Client: What does the starting design look like, and how does it sit on its target?

Consultant: It is a nanobody against large ribosomal subunit protein uL29 from a Candidatus Aminicenantes bacterium. All structures and binding effects here are computed estimates that only experiments could confirm.

Client: These are the sequences, each numbered sequentially along its chain.

Target: MKAKEIRAMPQSEIESKISEFQDKLFKQRIQKSLGQTENPYKIKQTKKDIARLLTILAEKRSENGESEPNTKNTPTGKEK

Starting nanobody: QVQLVESGGGLVQAGGSLRLSCAASRRTSYLNIMAWFRQAPGKEREFVAKINGFFGKITYGDSVKGRFTISRDKGKNTVYLQMDSLKPEDTAVYYCAADAVVPGTGDYVIKLYWGQGTQVTVSS

The two are predicted to dock like this:
Amino acid sequence: MKAKEIRAMPQSEIESKISEFQDKLFKQRIQKSLGQTENPYKIKQTKKDIARLLTILAEKRSENGESEPNTKNTPTGKEK
Amino acid sequence: QVQLVESGGGLVQAGGSLRLSCAASRRTSYLNIMAWFRQAPGKEREFVAKINGFFGKITYGDSVKGRFTISRDKGKNTVYLQMDSLKPEDTAVYYCAADAVVPGTGDYVIKLYWGQGTQVTVSS
């Protein structure tokens, strides 16, 4: 998906699309882990689409004065 | 690394109930999707239920819809599977699976983790 298309979407549609693409990625990773054939191009494209959706969602939340719920990550490196 | 530990399996009579738990060993990763699969002897691993941790979306396999309920403990990396109205055909090893975000990458790398499985046996 192109960024221009995503920016035209309301936040609720962006969130729905993220969930849809996360479900697609999960199915593809399950198939790979069970020895089934996966399409590497589809996985790469879906990852790119999720990244764009998350970036633009964060921009829209900043414009509305909202904090992004996932802006705080765990520290870098492995702890425990 | 995230390790998934299932518990709550056992032997139960047909029509009975069991509650399975799957806990992640660490709080340092964000889980996107947590799911249950099962594998009966001589069969392929079958999807049972999943929950999307971002938005709470829940999906069930057709054979368990209406009998099984997936839930997640908010603020913790634990998912539950309430299994009601159990049938002998539900007998299987039940596996937990989870997608987790691996911190420290620019793209939030997502990895799939499997648990070791817990045996559920439903007698006639």
């Amino acid at each position: 998906m192109k960024a221009k298309e995503i920016r035209a979407m309301p936040q609720s549609e962006i969130e729905s699309k993220i969930s849809e693409f996360q479900d697609k990625l999960f199915k593809q990773r399950i198939q790979k882990s069970l020895g089934q054939t996966e399409n590497p191009y589809k996985i790469k494209q879906t990852k790119k689409d999720i990244a764009r959706l998350l970036t633009i969602l964060a921009e829209k939340r900043s414009e509305n004065g909202e904090s992004e719920p996932n802006t705080k990550n765990t520290p870098t490196g492995k702890e425990k | 690394q995230v390790q998934l530990v299932e518990s709550g399996g056992g032997l139960v009579q047909a029509g009975g109930s069991l509650r399975l738990s799957c806990a992640a060993s660490r709080r340092t990763s964000y889980l996107n999707i947590m799911a249950w699969f099962r594998q009966a002897p001589g069969k392929e691993r079958e999807f049972v239920a999943k929950i999307n941790g971002f938005f709470g979306k829940i999906t069930y396999g057709d054979s368990v819809k209406g009998r099984f309920t997936i839930s997640r403990d908010k603020g913790k990396n634990t998912v539950y599977l309430q299994m009601d109205s159990l049938k002998p055909e539900d007998t299987a090893v039940y596996y937990c699976a989870a997608d987790a975000v691996v911190p420290g990458t620019g793209d939030y790398v997502i990895k799939l983790y499997w648990g070791q499985g817990t045996q559920v046996t439903v007698s006639s």

Consultant: The binder lies against a helical surface. Its I33, A35, F37, K50, D99 and L112 surround target F26, while framework W114 packs against target I30, S33 and L34. Binder K50 forms a salt bridge with target D23, and binder D99 with target R29.

Client: What comes of swapping F to T at position 54 and P to L at position 103?

Consultant: Predicted binding is stronger, so this variant becomes the parent sequence. In CDR2, position 54 only grazes target Q22 either way, and in CDR3, position 103 makes no lasting contact. The pose shifts and binder F55 leaves target S19, but the contacts don't explain the gain.

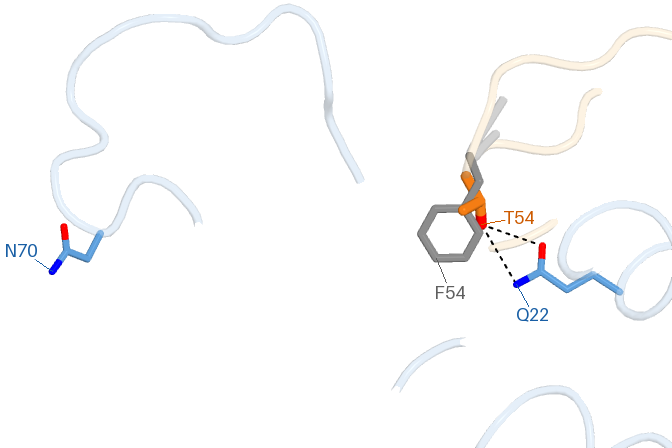
F to T at position 54 near target Q22 and N70, with the old side chain gray, the new one orange and target residues blue. The close-ups each come from a single predicted structure, whose polar contacts are dashed; some don't hold up in repeat predictions, and the text doesn't count them.

Client: And K to T at position 50 with N to S at position 52?

Consultant: This variant ranks far lower, with no reliable pose. In the parent sequence, CDR2's K50 lies against target D23 and F26, and N52 hydrogen-bonds to target Q22. Shorter replacements may not reach those partners.

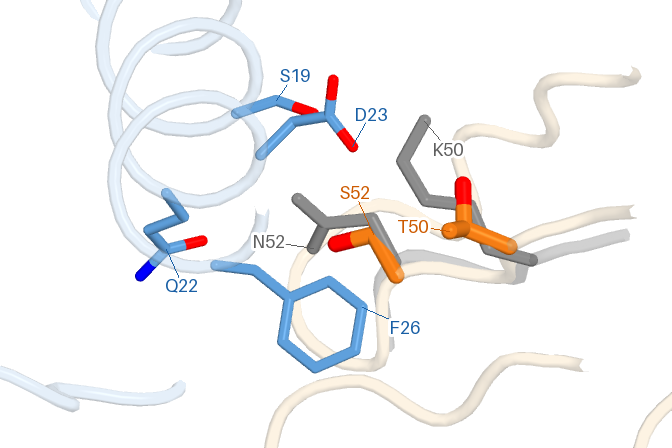
K to T at position 50 and N to S at position 52, with target S19, Q22, D23 and F26.

Client: How about G to R at position 53 and I to V at position 110?

Consultant: The ranking is essentially unchanged, so the parent sequence stays. Position 53 remains out of contact. As the pose shifts, CDR3's V110 keeps the packing on target R29, adds a backbone hydrogen bond to it and reaches target L25, without net benefit.

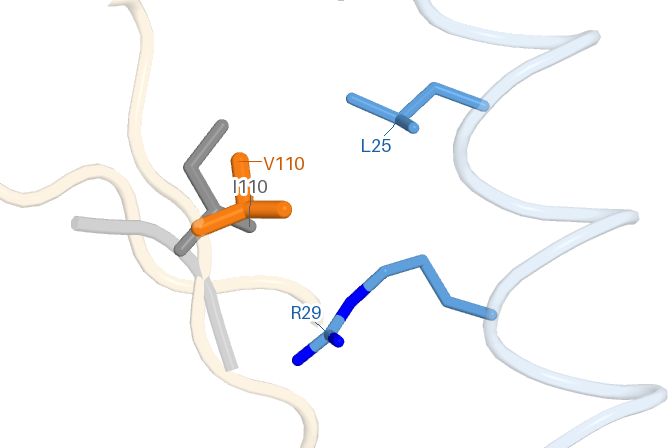
I to V at position 110, beside target L25 and R29.

Client: What about I to V at position 33 and K to F at position 50?

Consultant: It is a much poorer predicted binder, and its placement is uncertain. CDR1's I33 normally rests on target Q22 and F26, so valine may leave a gap. Phenylalanine also removes a positive charge beside acidic target D23. Either swap could be responsible.

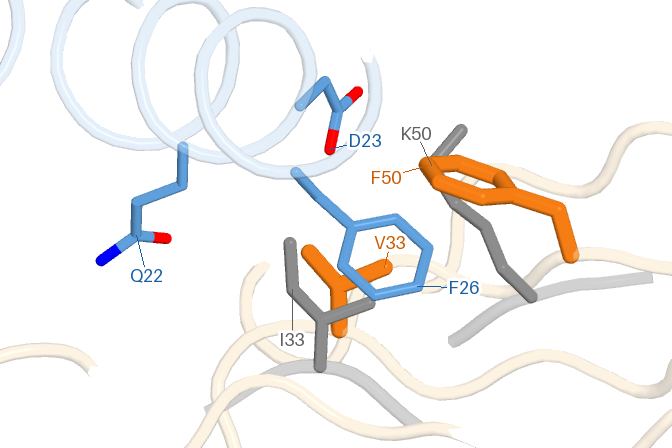
K to F at position 50 and I to V at position 33, with target Q22, D23 and F26.

Client: Suppose we swap V to E at position 109 and I to D at position 110?

Consultant: The modelled interface improves, and both swaps enter the parent sequence. Previously, V109 has no steady contact and I110 packs against target R29. In the shifted pose, both new residues make backbone hydrogen bonds to that arginine, and binder Y108 meets target L25. Negative charge plausibly suits this basic patch.

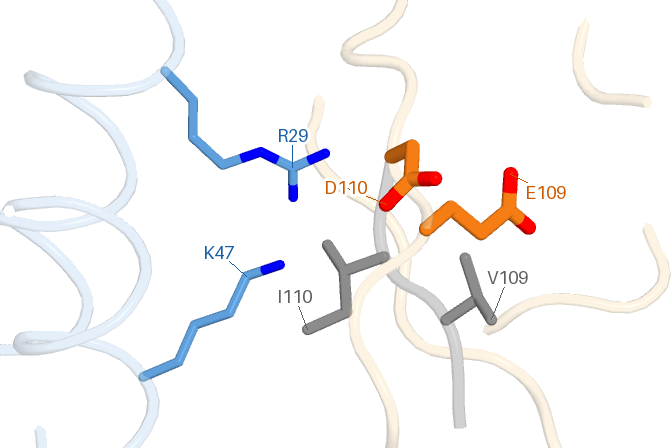
I to D at position 110 and V to E at position 109 near target R29 and K47, with the old binder laid onto the new pose.

Client: What happens with T to S at position 54 and F to Y at position 55?

Consultant: Predicted binding holds level, and neither swap is kept. Serine brushes target Q22 as threonine does, and tyrosine covers target E15, I18 and S19 as phenylalanine does. The added hydroxyl appears to bring little.

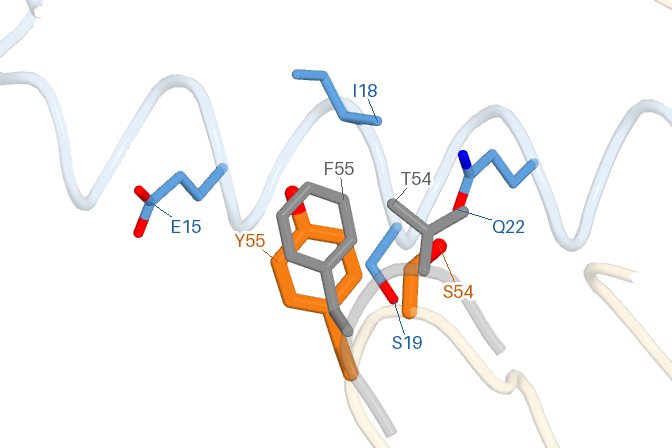
F to Y at position 55 and T to S at position 54, with target E15, I18, S19 and Q22.

Client: And G to W at position 104 with K to Y at position 111?

Consultant: This one is expected to be a weaker binder. Tryptophan only skims target N73, where glycine has no steady contact, and position 111 stays at the fringe of target R29. Neither ring finds a snug site, though the contacts leave the decline unexplained.

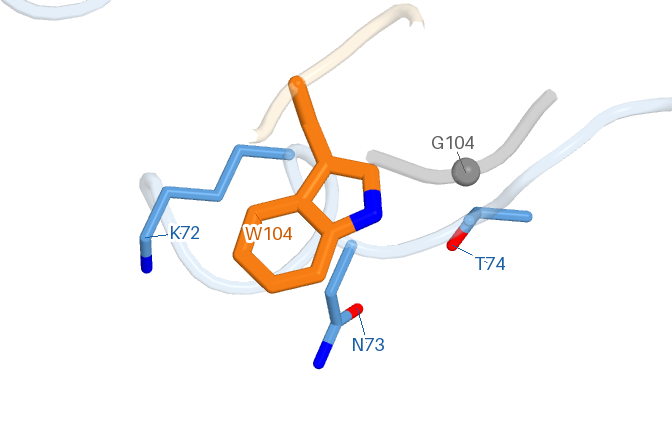
G to W at position 104 near target K72, N73 and T74, with the old binder laid onto the new pose.

Client: How does T to F at position 54 fare with T to G at position 105?

Consultant: It ranks about the same, leaving the parent sequence in place. Position 54 goes from grazing target Q22 to packing on target P75, while 105 stays out of contact. The pose moves, and binder D110 gains a salt bridge to target R29 as E109 loses its hydrogen bond there, perhaps an even trade.

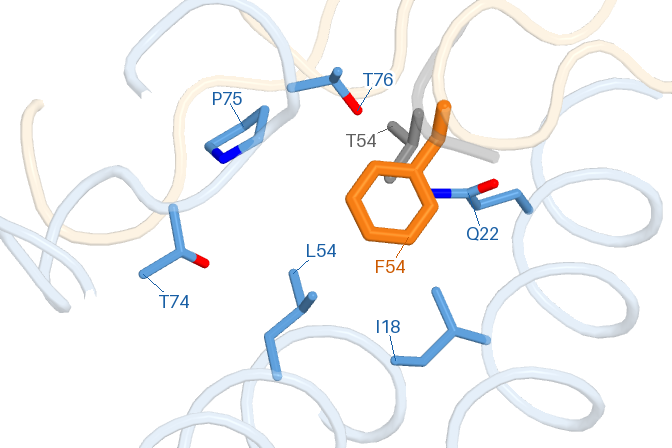
T to F at position 54, with target I18, Q22, L54 and P75.

Client: What of A to L at position 35 and Y to T at position 108?

Consultant: The modelled interface deteriorates sharply, and no dependable pose emerges. CDR1's small A35 sits against target F26, where leucine may not fit. The other swap removes the ring that lies on target L25, so the cause can't be isolated.

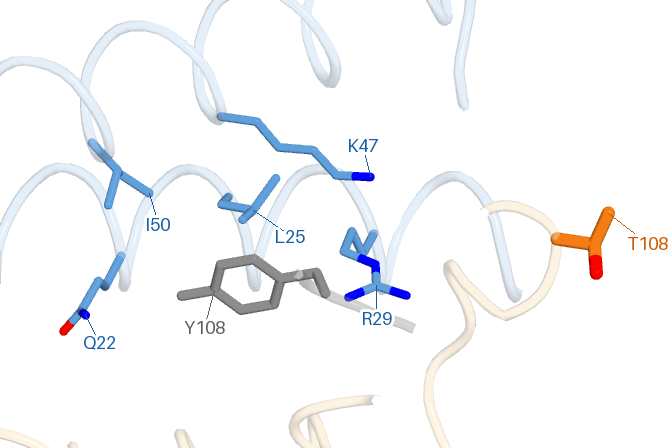
Y to T at position 108 near target L25, R29, K47 and I50, with the variant laid onto the earlier design's pose.

Client: And G to R at position 106 with D to P at position 110?

Consultant: Predicted binding is weaker. Position 106 stays off the target. Proline keeps the backbone hydrogen bond to target R29, but binder E109 loses its own and pairs with target K47, while binder Y108 leaves target L25. Stiffening the loop or removing its aspartate may be costly.

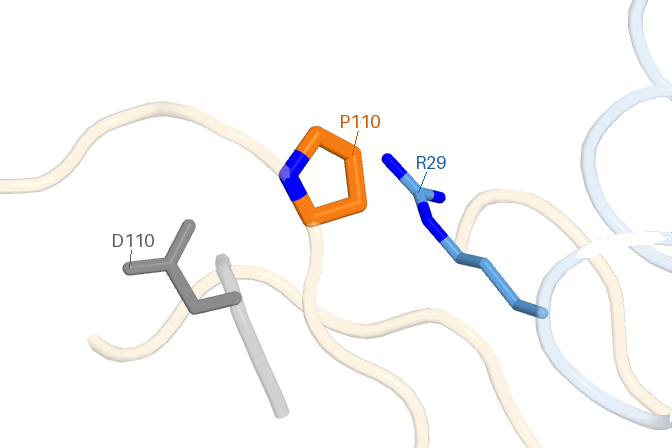
D to P at position 110 beside target R29, with the old binder laid onto the new pose.

Client: What about A to R at position 100 and G to I at position 104?

Consultant: This is a better predicted binder and becomes the parent sequence. Neither old residue holds a contact. Now R100 makes a backbone hydrogen bond to target R29, and I104 lightly touches target A51 and T55. The benefit may come from reseating CDR3: binder V102 gains packing on target K47 and I50, and binder D110 forms a salt bridge with target R29.

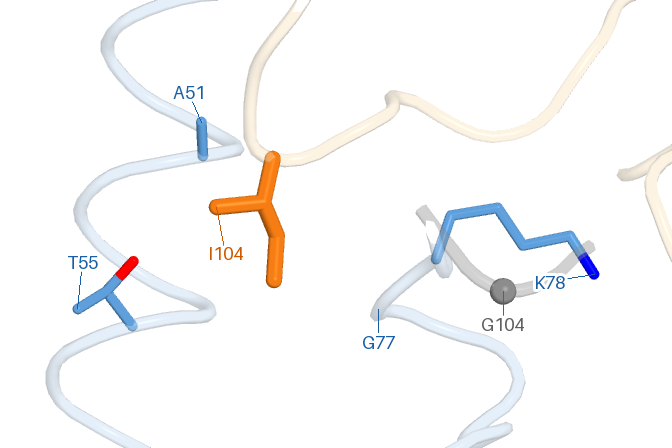
G to I at position 104 near target A51, T55, G77 and K78, with the old binder laid onto the new pose.

Client: How about F to L at position 55 and D to Y at position 99?

Consultant: The variant ranks much lower. Leucine keeps target S19 but loses E15 and I18. Tyrosine gives up the salt bridge to target R29 and lies on target L25 and F26. Binder R100 and V102 also lose their new contacts, suggesting that CDR3 is displaced.

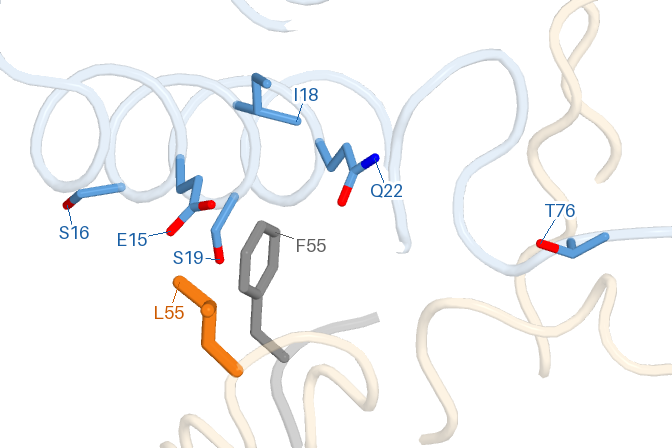
F to L at position 55, with target E15, I18, S19 and Q22.

Client: And N to M at position 32 with Y to I at position 108?

Consultant: It is expected to be a far weaker binder. In CDR1, methionine replaces a hydrogen bond to target Q22 with simple packing. Position 108 has no steady contact before or after, yet the pose shifts and binder V102 leaves target K47 and I50. Either loss could matter.

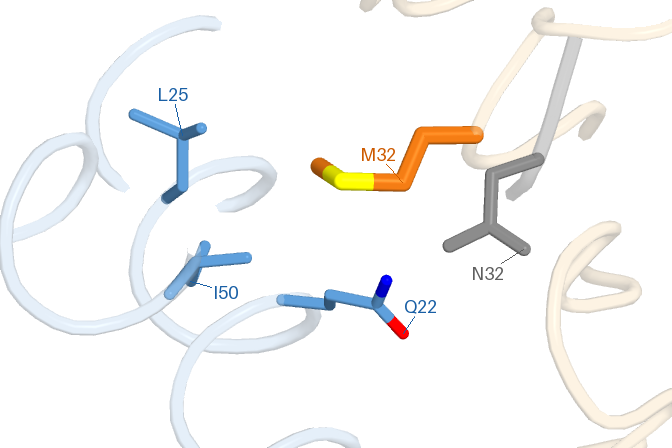
N to M at position 32, with target Q22, L25 and I50.

Client: What comes of V to I at position 102 and L to Q at position 112?

Consultant: Predicted binding is much weaker, with no trustworthy pose. In the parent sequence, V102 fits against target K47, I50 and A51, and L112 against target F26, R29 and I30. Polar glutamine probably suits that largely greasy patch poorly, though isoleucine could also crowd its site.

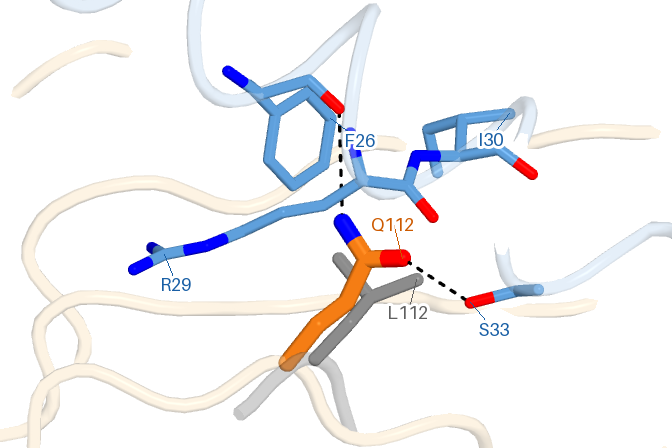
L to Q at position 112, with target F26, R29, I30 and S33.

Client: And D to L at position 99 with T to G at position 105?

Consultant: The modelled interface deteriorates. Leucine trades the salt bridge with target R29 for packing on target L25, keeping F26, while position 105 remains out of contact. Binder Y108 reaches target Q22 and I50, but that apparently fails to offset the contacts lost by binder R100 and V102.

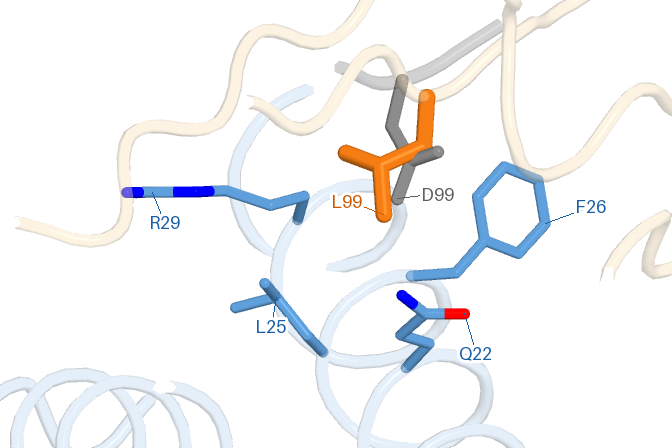
D to L at position 99, with target Q22, L25, F26 and R29.

Client: What about D to L at position 99 with Y to V at position 108?

Consultant: This variant ranks higher and becomes the parent sequence. Leucine again exchanges the salt bridge for packing on target L25 and F26. Valine now nestles against target K47, I50 and A51, where the parent's tyrosine has no steady contact. Binder N52 also moves its hydrogen bonding from target Q22 to S19 and D23. The value of L99 seems to depend on the rest of the loop.

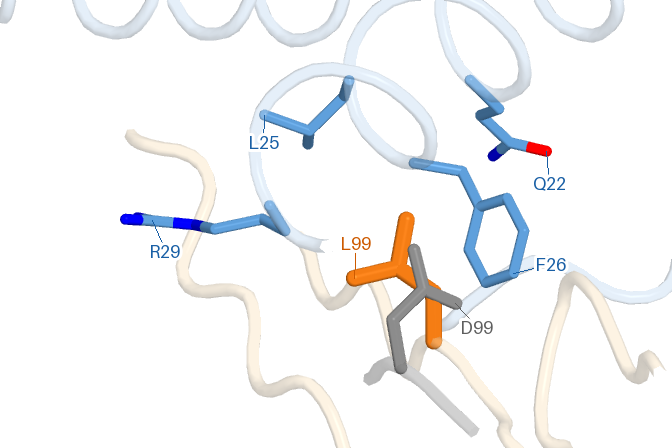
D to L at position 99, beside target Q22, L25, F26 and R29.

Client: How do T to F at position 54 and V to I at position 101 fare?

Consultant: Predicted binding is about the same, so neither is adopted. Position 54 extends from target S19 to E15 and I18, and 101 firms up its light touch on target Q22 and L25. Binder D110 loses packing on target K47, which may offset this.

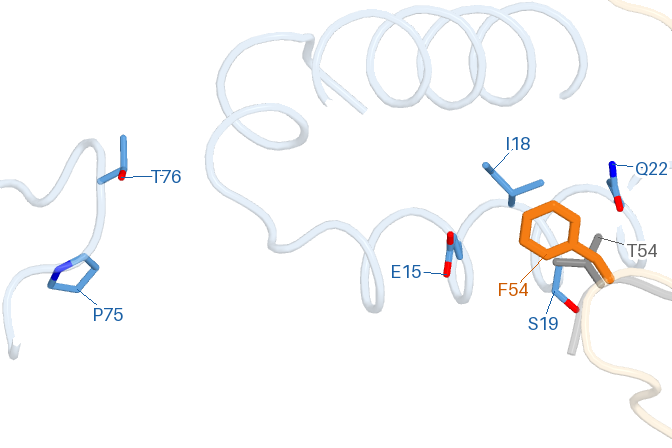
T to F at position 54, with target E15, I18, S19 and Q22.

Client: And F to V at position 55 with T to G at position 105?

Consultant: The ranking holds steady, and the parent sequence stays. Valine contacts target E15 and S19 rather than E15 and S16, and 105 still makes no contact. In this pose, position 55 seems not to need a ring.

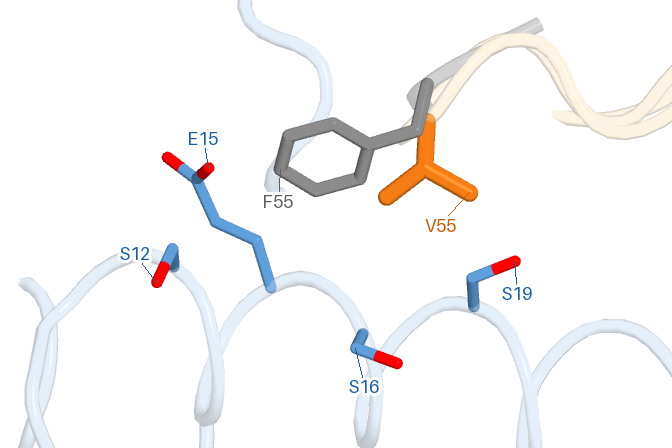
F to V at position 55, with target S12, E15, S16 and S19.

Client: What about N to S at position 52 and A to Y at position 97?

Consultant: It is a poorer predicted binder. Serine loses the hydrogen bonds to target S19 and D23. Tyrosine presses on target F26 and I30, which alanine only grazes, but may crowd binder W114, which loses its hold on target I30 and S33.

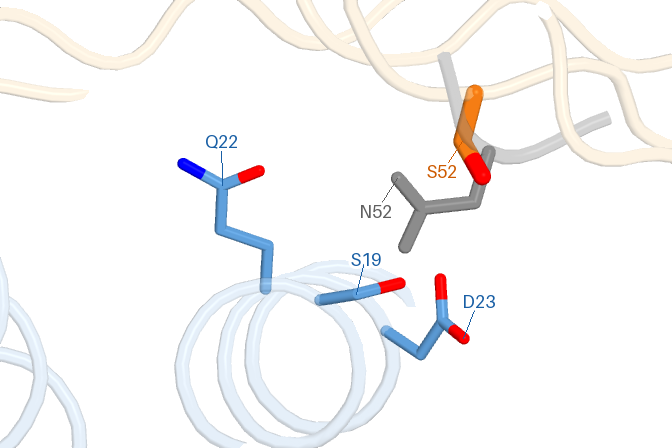
N to S at position 52, with target S19, Q22 and D23.

Client: Which design is best overall?

Consultant: The one carrying T54, L99, R100, L103, I104, V108, E109 and D110. It ranks far higher than the start, with a confidently modelled interface.

Final nanobody: QVQLVESGGGLVQAGGSLRLSCAASRRTSYLNIMAWFRQAPGKEREFVAKINGTFGKITYGDSVKGRFTISRDKGKNTVYLQMDSLKPEDTAVYYCAALRVVLITGDVEDKLYWGQGTQVTVSS

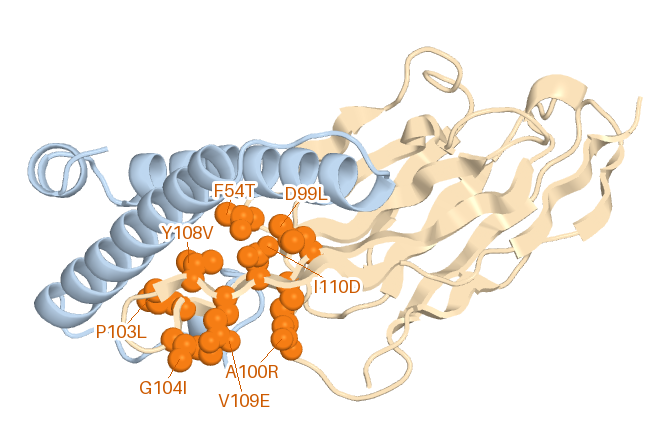
The final complex, with the target pale blue, the binder pale orange and side chains that differ from the start as orange spheres.

Client: So what does this target want from a binder?

Consultant: The predictions favor nonpolar cover for target L25, F26 and I30, supplied by binder I33, A35, F37, L99, L112 and W114. L99 is favored together with V108, which joins L103 on the target helix bearing A51. Around that core they favor matched polar groups: binder K50 against target D23, binder N52 hydrogen-bonding to target S19 and D23, and acidic binder D110 between target R29 and K47.

Positions 54 and 55 tolerate some variety, and 105 makes no steady contact. Because swaps come in pairs, individual blame is uncertain, but the predictions argue against adding bulk at 35 or 97, removing the lysine at 50, shortening 52, or placing proline at 110 or a polar side chain at 112.